# A nanobody against the Trk system potassium uptake protein TrkA

The target is the bacterial Trk system potassium uptake protein TrkA.

Target sequence: MRIVIVGCGRVGAKLAADFADEGHQVSVVDLRQTAFRRLPQGFRGQLVLGTGIDEDVLRNAGIQEADVFIAVTDNDNTNIMAAQIAQVIYQVPKVILRIYDPERAEIYRDLGLTVICPTRTVSEMIEEAVRNHVASGESR

Starting nanobody, numbered sequentially along the chain: QVQLQESGGGLVQPGGSLRLSCAASGSISSFNILGWYRQPPGKQREWVATILKSGSTYYADSVKGRFAISRDNAKNTVYLQMNDLKPEDTAVYYCNALSSSSDSWGQGTQVTVSS

The two are predicted to dock like this:
């Protein structure tokens, strides 16, 4: 598959490396040249310097042929804008974004975007671990 | 913290026209993406039209050739001209303004297309 990733932080770099190792064609976009240092030596994907909301940057990253678009910068608004450009303008078949704010994550999930909300996911996992402890009878 | 308020909805017959307005409480010139969405009865909200800061416009297939999005930065207003309206265009219409620092939604305006 052709995969475009916006944001080369810890999550973006890991995704880029893993998908490239699986044989996918990966492009990684980041505003900062230094962010690309997180990629492993021997990374075979494309590096594109620029903002993920600039159409020229996204076209250079191959968005017009992308099967999957992933937005995982640290800015929720940037991720939402990038995801909307990918979905609405370029009609990328699979668009995934990270949104930290749970209320906003629900709004954009209801609009049909695939939203990963770490705040909600982590809190639900911890709540489930606590509830499983209570259900096992250890709360006596 | 830009607030948005839609207006111009109403009841119209098939084949008719409406112009929706989205008035902003502040400047819209800095927003990267301005758009219109709609929520038909019993369905999820869906995308209708987008205008970028560059002036480029994009439309859902179901409204291409019938709807036109525009903006007036001097009046801080986004418009949706809706022509040749059909019963399937019946929905609550929402505007959205998005930048790196702001994500604003309006309260919505009802459009009903009925004979």
């Amino acid at each position: 598959m052709r995969i475009v990733i916006v944001g080369c932080g810890r999550v973006g770099a890991k995704l880029a490396a893993d998908f490239a190792d699986e044989g996918h064609q990966v492009s990684v976009v980041d505003l900062r040249q230094t962010a690309f240092r997180r990629l492993p030596q021997g990374f075979r994907g494309q590096l594109v310097l620029g903002t993920g909301i600039d159409e020229d940057v996204l076209r250079n990253a191959g968005i017009q042929e992308a099967d999957v678009f992933i937005a995982v910068t640290d800015n929720d608004n940037t991720n939402i804008m990038a995801a909307q450009i990918a979905q609405v303008i370029y009609q990328v078949p699979k668009v995934i974004l990270r949104i930290y704010d749970p209320e906003r994550a629900e709004i954009y999930r209801d609009l049909g975007l695939t939203v990963i909300c770490p705040t909600r996911t982590v809190s639900e996992m911890i709540e489930e671990a606590v509830r499983n402890h209570v259900a096992s009878g250890e709360s006596r | 913290q830009v607030q948005l308020q839609e207006s111009g909805g109403g009841l119209v017959q098939p084949g008719g026209s409406l112009r929706l307005s989205c008035a902003a409480s502040g400047s819209i010139s800095s927003f990267n993406i301005l758009g219109w969405y709609r929520q038909p009865p019993g369905k999820q909200r869906e995308w209708v039209a987008t205008i970028l800061k560059s002036g480029s416009t994009y439309y859902a297939d179901s409204v291409k050739g019938r709807f036109a999005i525009s903006r007036d930065n001097a009046k801080n207003t986004v418009y949706l001209q809706m022509n040749d309206l059909k019963p399937e265009d019946t929905a609550v219409y929402y505007c959205n303004a998005l930048s790196s620092s702001s994500d604003s939604w309006g309260q919505g305006t009802q459009v009903t297309v009925s004979s």

Nothing here is measured in a lab: all structures are predicted, and each outcome is a computed judgment of the modelled interface.

## The CDR3 backbone and the CDR2 side of the interface

The first step, S100N in the binder's CDR3, leaves predicted affinity about where it was. Ser100 makes a backbone hydrogen bond to target Asn77, and Asn100 makes the same bond. A main-chain contact can survive a change of side chain, which probably explains the indifference. The starting nanobody remains the current lead.

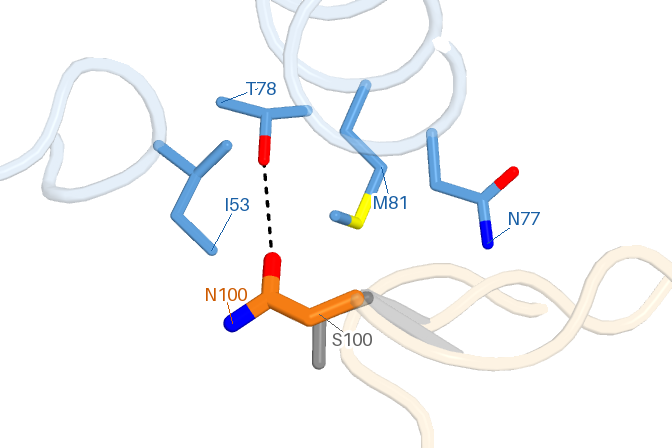
S100N is shown with target Ile53, Asn77, Thr78 and Met81, with the old side chain in gray, the new one in orange and the target's residues in blue. The close-ups each come from a single predicted structure, whose polar contacts are dashed; only those that persist from model to model count as bonds in the text.

Y58A, in CDR2, outperforms the starting design in silico and becomes the current lead. The binder's Tyr58 rests against target Ile89, whereas the much smaller Ala58 touches neighboring Val88. Elsewhere, binder Trp105 loses its contact with target Tyr108. A methyl group may settle against this hydrophobic patch more easily than a bulky phenol ring, though the contacts alone do not explain the gain.

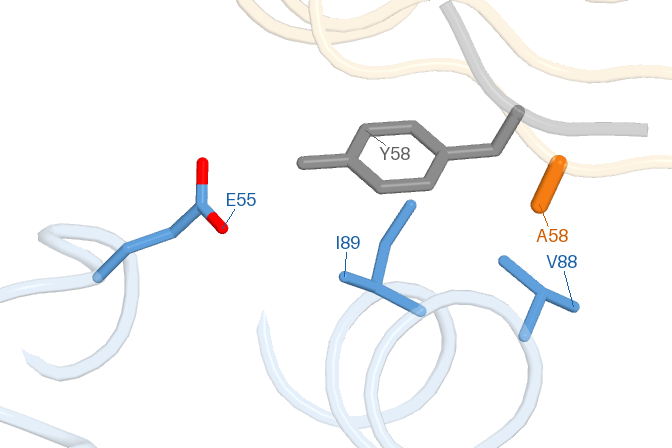
Y58A is shown with target Glu55, Val88 and Ile89.

With S54D, also in CDR2, predicted affinity falls sharply. In the current lead, the Ser54 hydroxyl forms a hydrogen bond with target Glu55. Asp54 instead puts a negative charge close to that glutamate. Trading a hydrogen bond for repulsion between carboxylates is the likely cause, and serine stays.

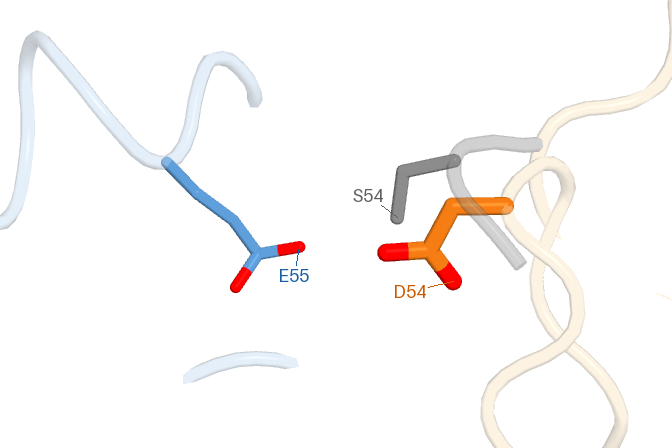
S54D is shown beside target Glu55.

## CDR1, CDR3 and the target's stretch from Asn75 to Val88

The CDR1 substitution I33W is favored by the calculation. The binder's Ile33 reaches only target Met81, while Trp33 keeps that contact and extends along the helix to Gln84, Ile85 and Val88. The broad indole ring seems well suited to covering this largely nonpolar surface. The current lead now carries I33W+Y58A.

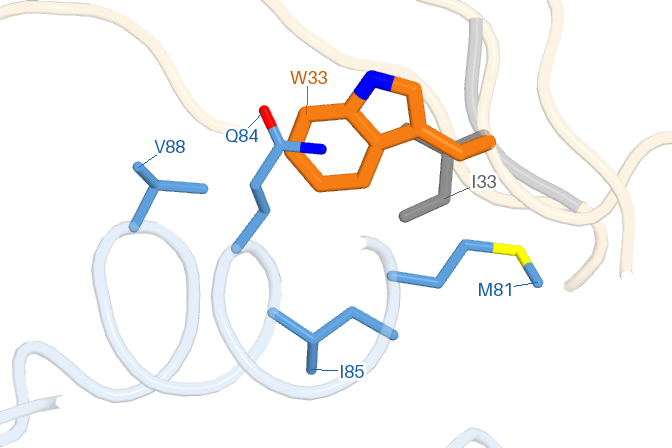
I33W is shown with target Met81, Gln84, Ile85 and Val88.

At the same position, W33T underperforms the current lead by a wide margin in silico. Thr33 retains target Met81 but gives up Gln84, Ile85 and Val88, and binder Leu52 also comes away from target Glu55. A short, partly polar side chain apparently cannot span the surface that the indole covers. Trp33 is kept.

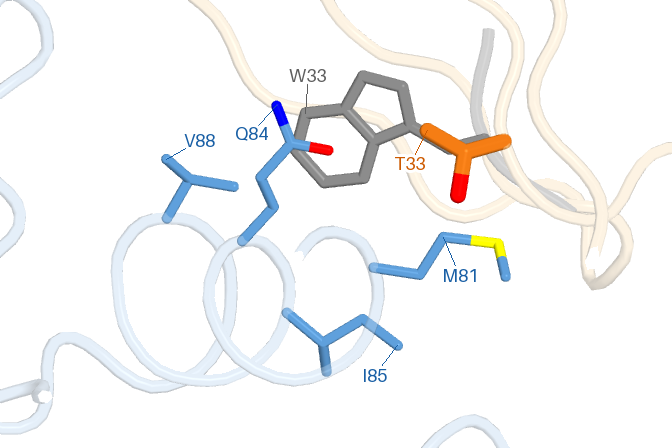
W33T is shown with target Met81, Gln84, Ile85 and Val88.

S102L, in CDR3, is predicted to be harmless but brings no advantage. The binder's Ser102 only grazes target Asn77, and Leu102 forms a backbone hydrogen bond with it. The leucine side chain gains no packing of its own, which may be why its extra hydrophobic bulk goes unrewarded. The substitution is not carried forward.

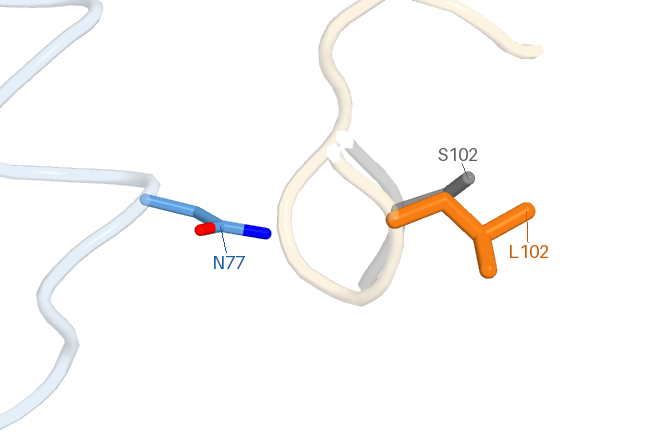
S102L is shown beside target Asn77.

The next step, S100W, performs on a par with the current lead in silico. The lead's Ser100 makes backbone hydrogen bonds to target Asn75 and Asn77, and Trp100 preserves them. Since neither asparagine nor tryptophan shifts the result, this position appears to contribute mainly through its main chain. Ser100 stays.

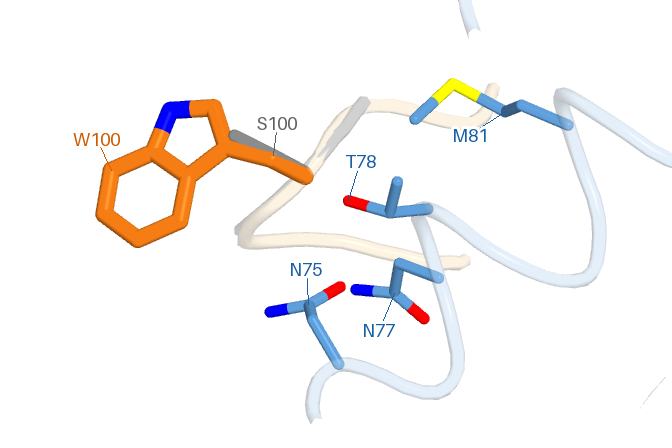
S100W is shown with target Asn75, Asn77, Thr78 and Met81.

Back in CDR1, W33A is strongly disfavored by the calculation. Of the target residues that Trp33 covers, Ala33 touches only Met81. The losses also spread: binder Arg45 leaves target Leu111, and target Glu55 loses both its packing with binder Leu52 and its hydrogen bond with binder Ser56. Isoleucine, threonine and alanine all fall short of tryptophan here, suggesting that the large ring covers the helix and helps seat the surrounding interface. The current lead keeps Trp33.

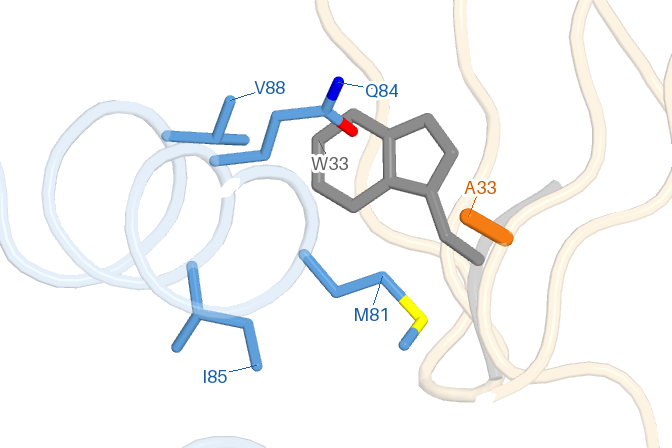
W33A is shown with target Met81, Gln84, Ile85 and Val88.

Predicted affinity holds steady with S99N in CDR3. Ser99 and Asn99 each make a backbone hydrogen bond to target Asn77, so this too looks like a main-chain contact that tolerates a different side chain. Binder Trp105 picks up a contact with target Leu111, without any evident benefit. The current lead is unchanged.

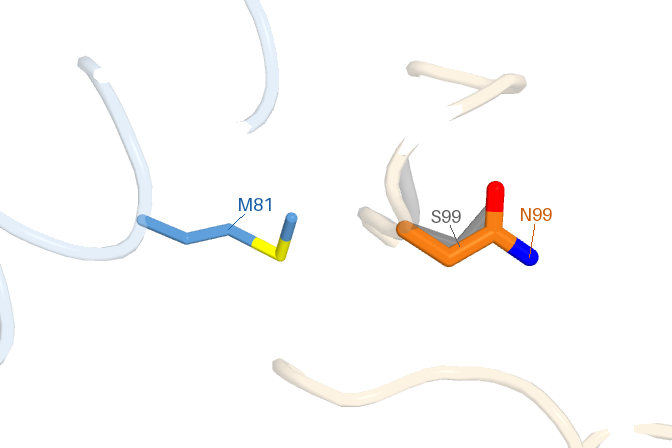
S99N is shown beside target Met81.

## The surface around target Ile80 and Met81

L98G, in CDR3, is predicted to be harmful. The binder's Leu98 lies against target Asn77, Ile80 and Met81, whereas Gly98 keeps only a faint contact with Met81. Binder Asn32 also loses target Met81, binder Ala58 loses target Val88, and the backbone hydrogen bond from binder Ser99 to target Asn77 disappears. Glycine removes a hydrophobic side chain and adds flexibility, and either change could loosen the fit. The substitution is set aside.

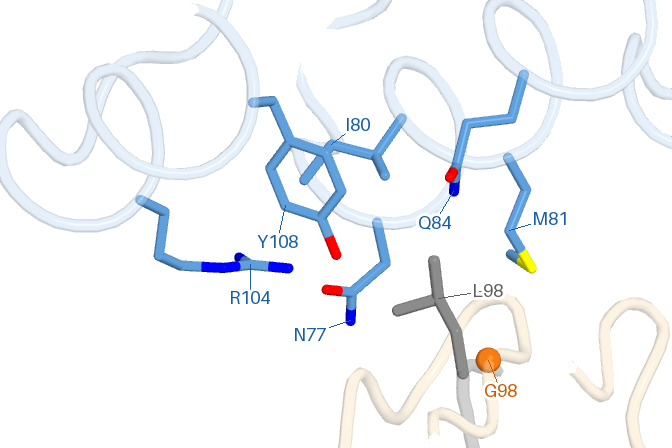
L98G is shown with target Asn77, Ile80, Met81, Gln84, Arg104 and Tyr108.

N32D+L98I changes CDR1 and CDR3 together, and predicted affinity rises. The binder's Asp32 touches target Ile53 and Met81, just as Asn32 does. Ile98 keeps leucine's contacts with target Asn77 and Met81 but drops Ile80, while binder Trp105 gains target Leu111. These small shifts do not clearly account for the improvement, and neither substitution is tested alone, so the credit belongs to the pair. The current lead becomes N32D+I33W+Y58A+L98I.

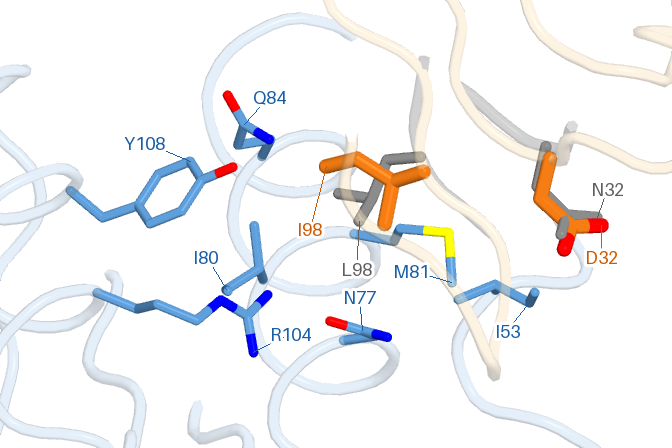
N32D+L98I is shown with target Ile53, Asn77, Ile80, Met81, Gln84, Arg104 and Tyr108.

I98W+S100P, a paired change within CDR3, underperforms severely in silico. In the current lead, Ile98 sits against target Asn77 and Met81, and the Ser100 backbone bonds to target Asn75 and Asn77. The variant cannot be placed reliably on the target, so its contacts are unknown. Tryptophan may be too large for position 98, or proline, which lacks an amide hydrogen and restricts the backbone, may disturb the loop. Their effects cannot be separated, and neither is kept.

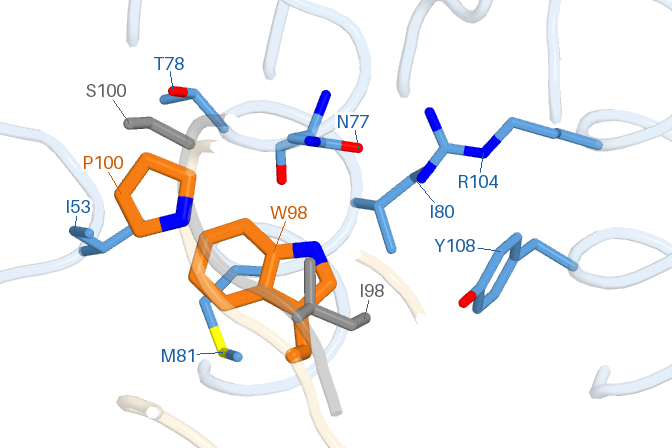
I98W+S100P is shown with target Ile53, Asn77, Thr78, Ile80, Met81, Arg104 and Tyr108.

## The target's segment from Ile53 to Asp56

The calculation is indifferent to S56T in CDR2. The binder's Ser56 forms a hydrogen bond with target Glu55. Thr56 preserves it and adds packing against Glu55 and target Ile89. The hydroxyl common to both residues is plausibly the useful part, with the extra methyl group adding little. The current lead retains Ser56.

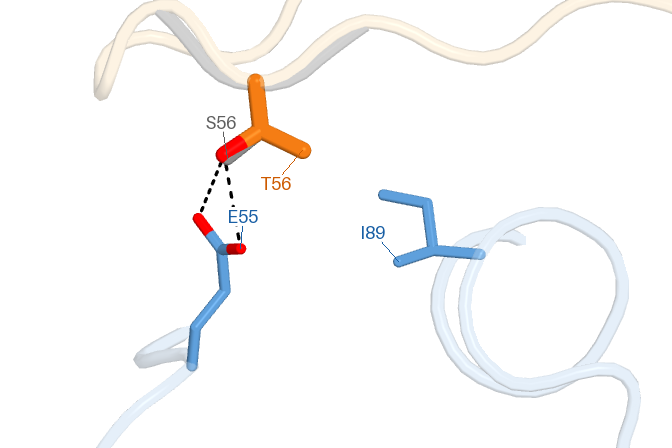
S56T is shown with target Glu55 and Ile89.

With D32W in CDR1, predicted affinity falls. Asp32 and Trp32 both contact target Ile53 and Met81, so a change of partners does not explain the decline. The ring may fit awkwardly, or the loop may benefit from a small polar residue at this position. Asp32 stays.

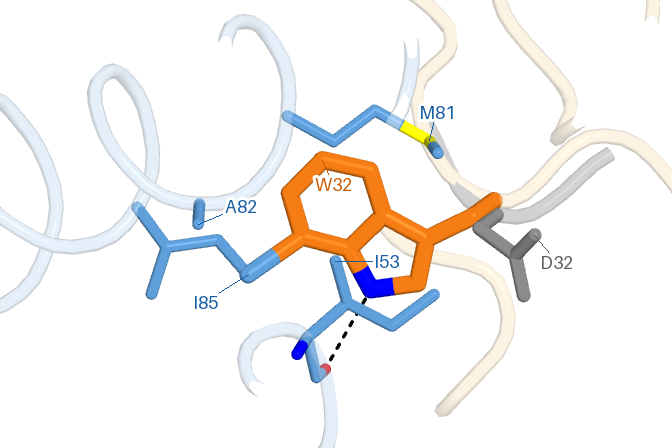
D32W is shown with target Ile53, Met81, Ala82 and Ile85.

S54R, in CDR2, is predicted to be neutral. The hydrogen bond from binder Ser54 to target Glu55 gives way to salt bridges from Arg54 to the target's Asp54 and Asp56. This acidic segment seems to accept a hydroxyl or a positive charge, in keeping with the penalty for S54D. The salt bridges may merely offset the lost hydrogen bond and the cost of immobilizing and desolvating arginine. Ser54 is retained.

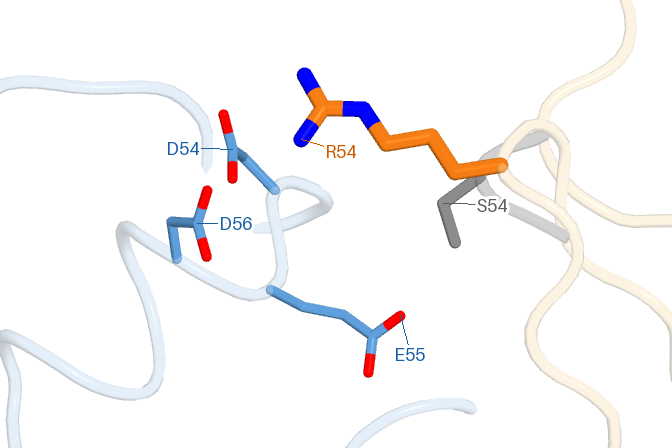
The binder's S54R is shown with target Asp54, Glu55 and Asp56.

## The whole interface

The best design overall is N32D+I33W+Y58A+L98I. It far outperforms the starting nanobody in silico, and its interface is predicted with confidence.

Final sequence: QVQLQESGGGLVQPGGSLRLSCAASGSISSFDWLGWYRQPPGKQREWVATILKSGSTAYADSVKGRFAISRDNAKNTVYLQMNDLKPEDTAVYYCNAISSSSDSWGQGTQVTVSS

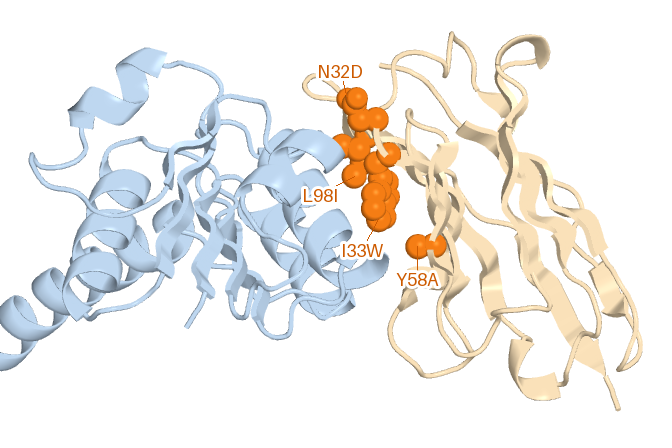
The whole final complex is shown with the target in pale blue, the binder in pale orange and the side chains that differ from the start as orange spheres.

The predictions favor a binder that covers the target's helical surface from Met81 to Ile89 with well-fitted hydrophobic side chains. The clearest preference is for tryptophan at binder position 33. Position 98 suits a branched aliphatic residue, with the best result coming from isoleucine paired with aspartate at 32. At position 58, alanine is preferred to tyrosine.

Polar contacts flank this surface in the model. The hydroxyls of binder Ser54 and Ser56 meet target Glu55, and arginine at 54 or threonine at 56 serves about as well. Binder positions 99 and 100 hold target Asn77 through backbone hydrogen bonds, with 100 also reaching Asn75, and the larger side chains tried singly there gain nothing.

Other modelled contacts come from binder residues that are never substituted, so their preferences remain untested. Tyr37 forms a hydrogen bond with target Gln84 and joins Arg45 and Trp105 around target Leu111. Trp47 meets target Val88, and Leu52 lies against target Glu55, Ile85 and Ile89. Asp103 makes a salt bridge with target Arg104 and a hydrogen bond with target Tyr108.

The predictions argue against a small side chain at binder position 33, a negative charge at 54, glycine at 98, tryptophan at 32 and the combination I98W+S100P. They favor added bulk at position 33, where it reaches new nonpolar surface along the target's helix.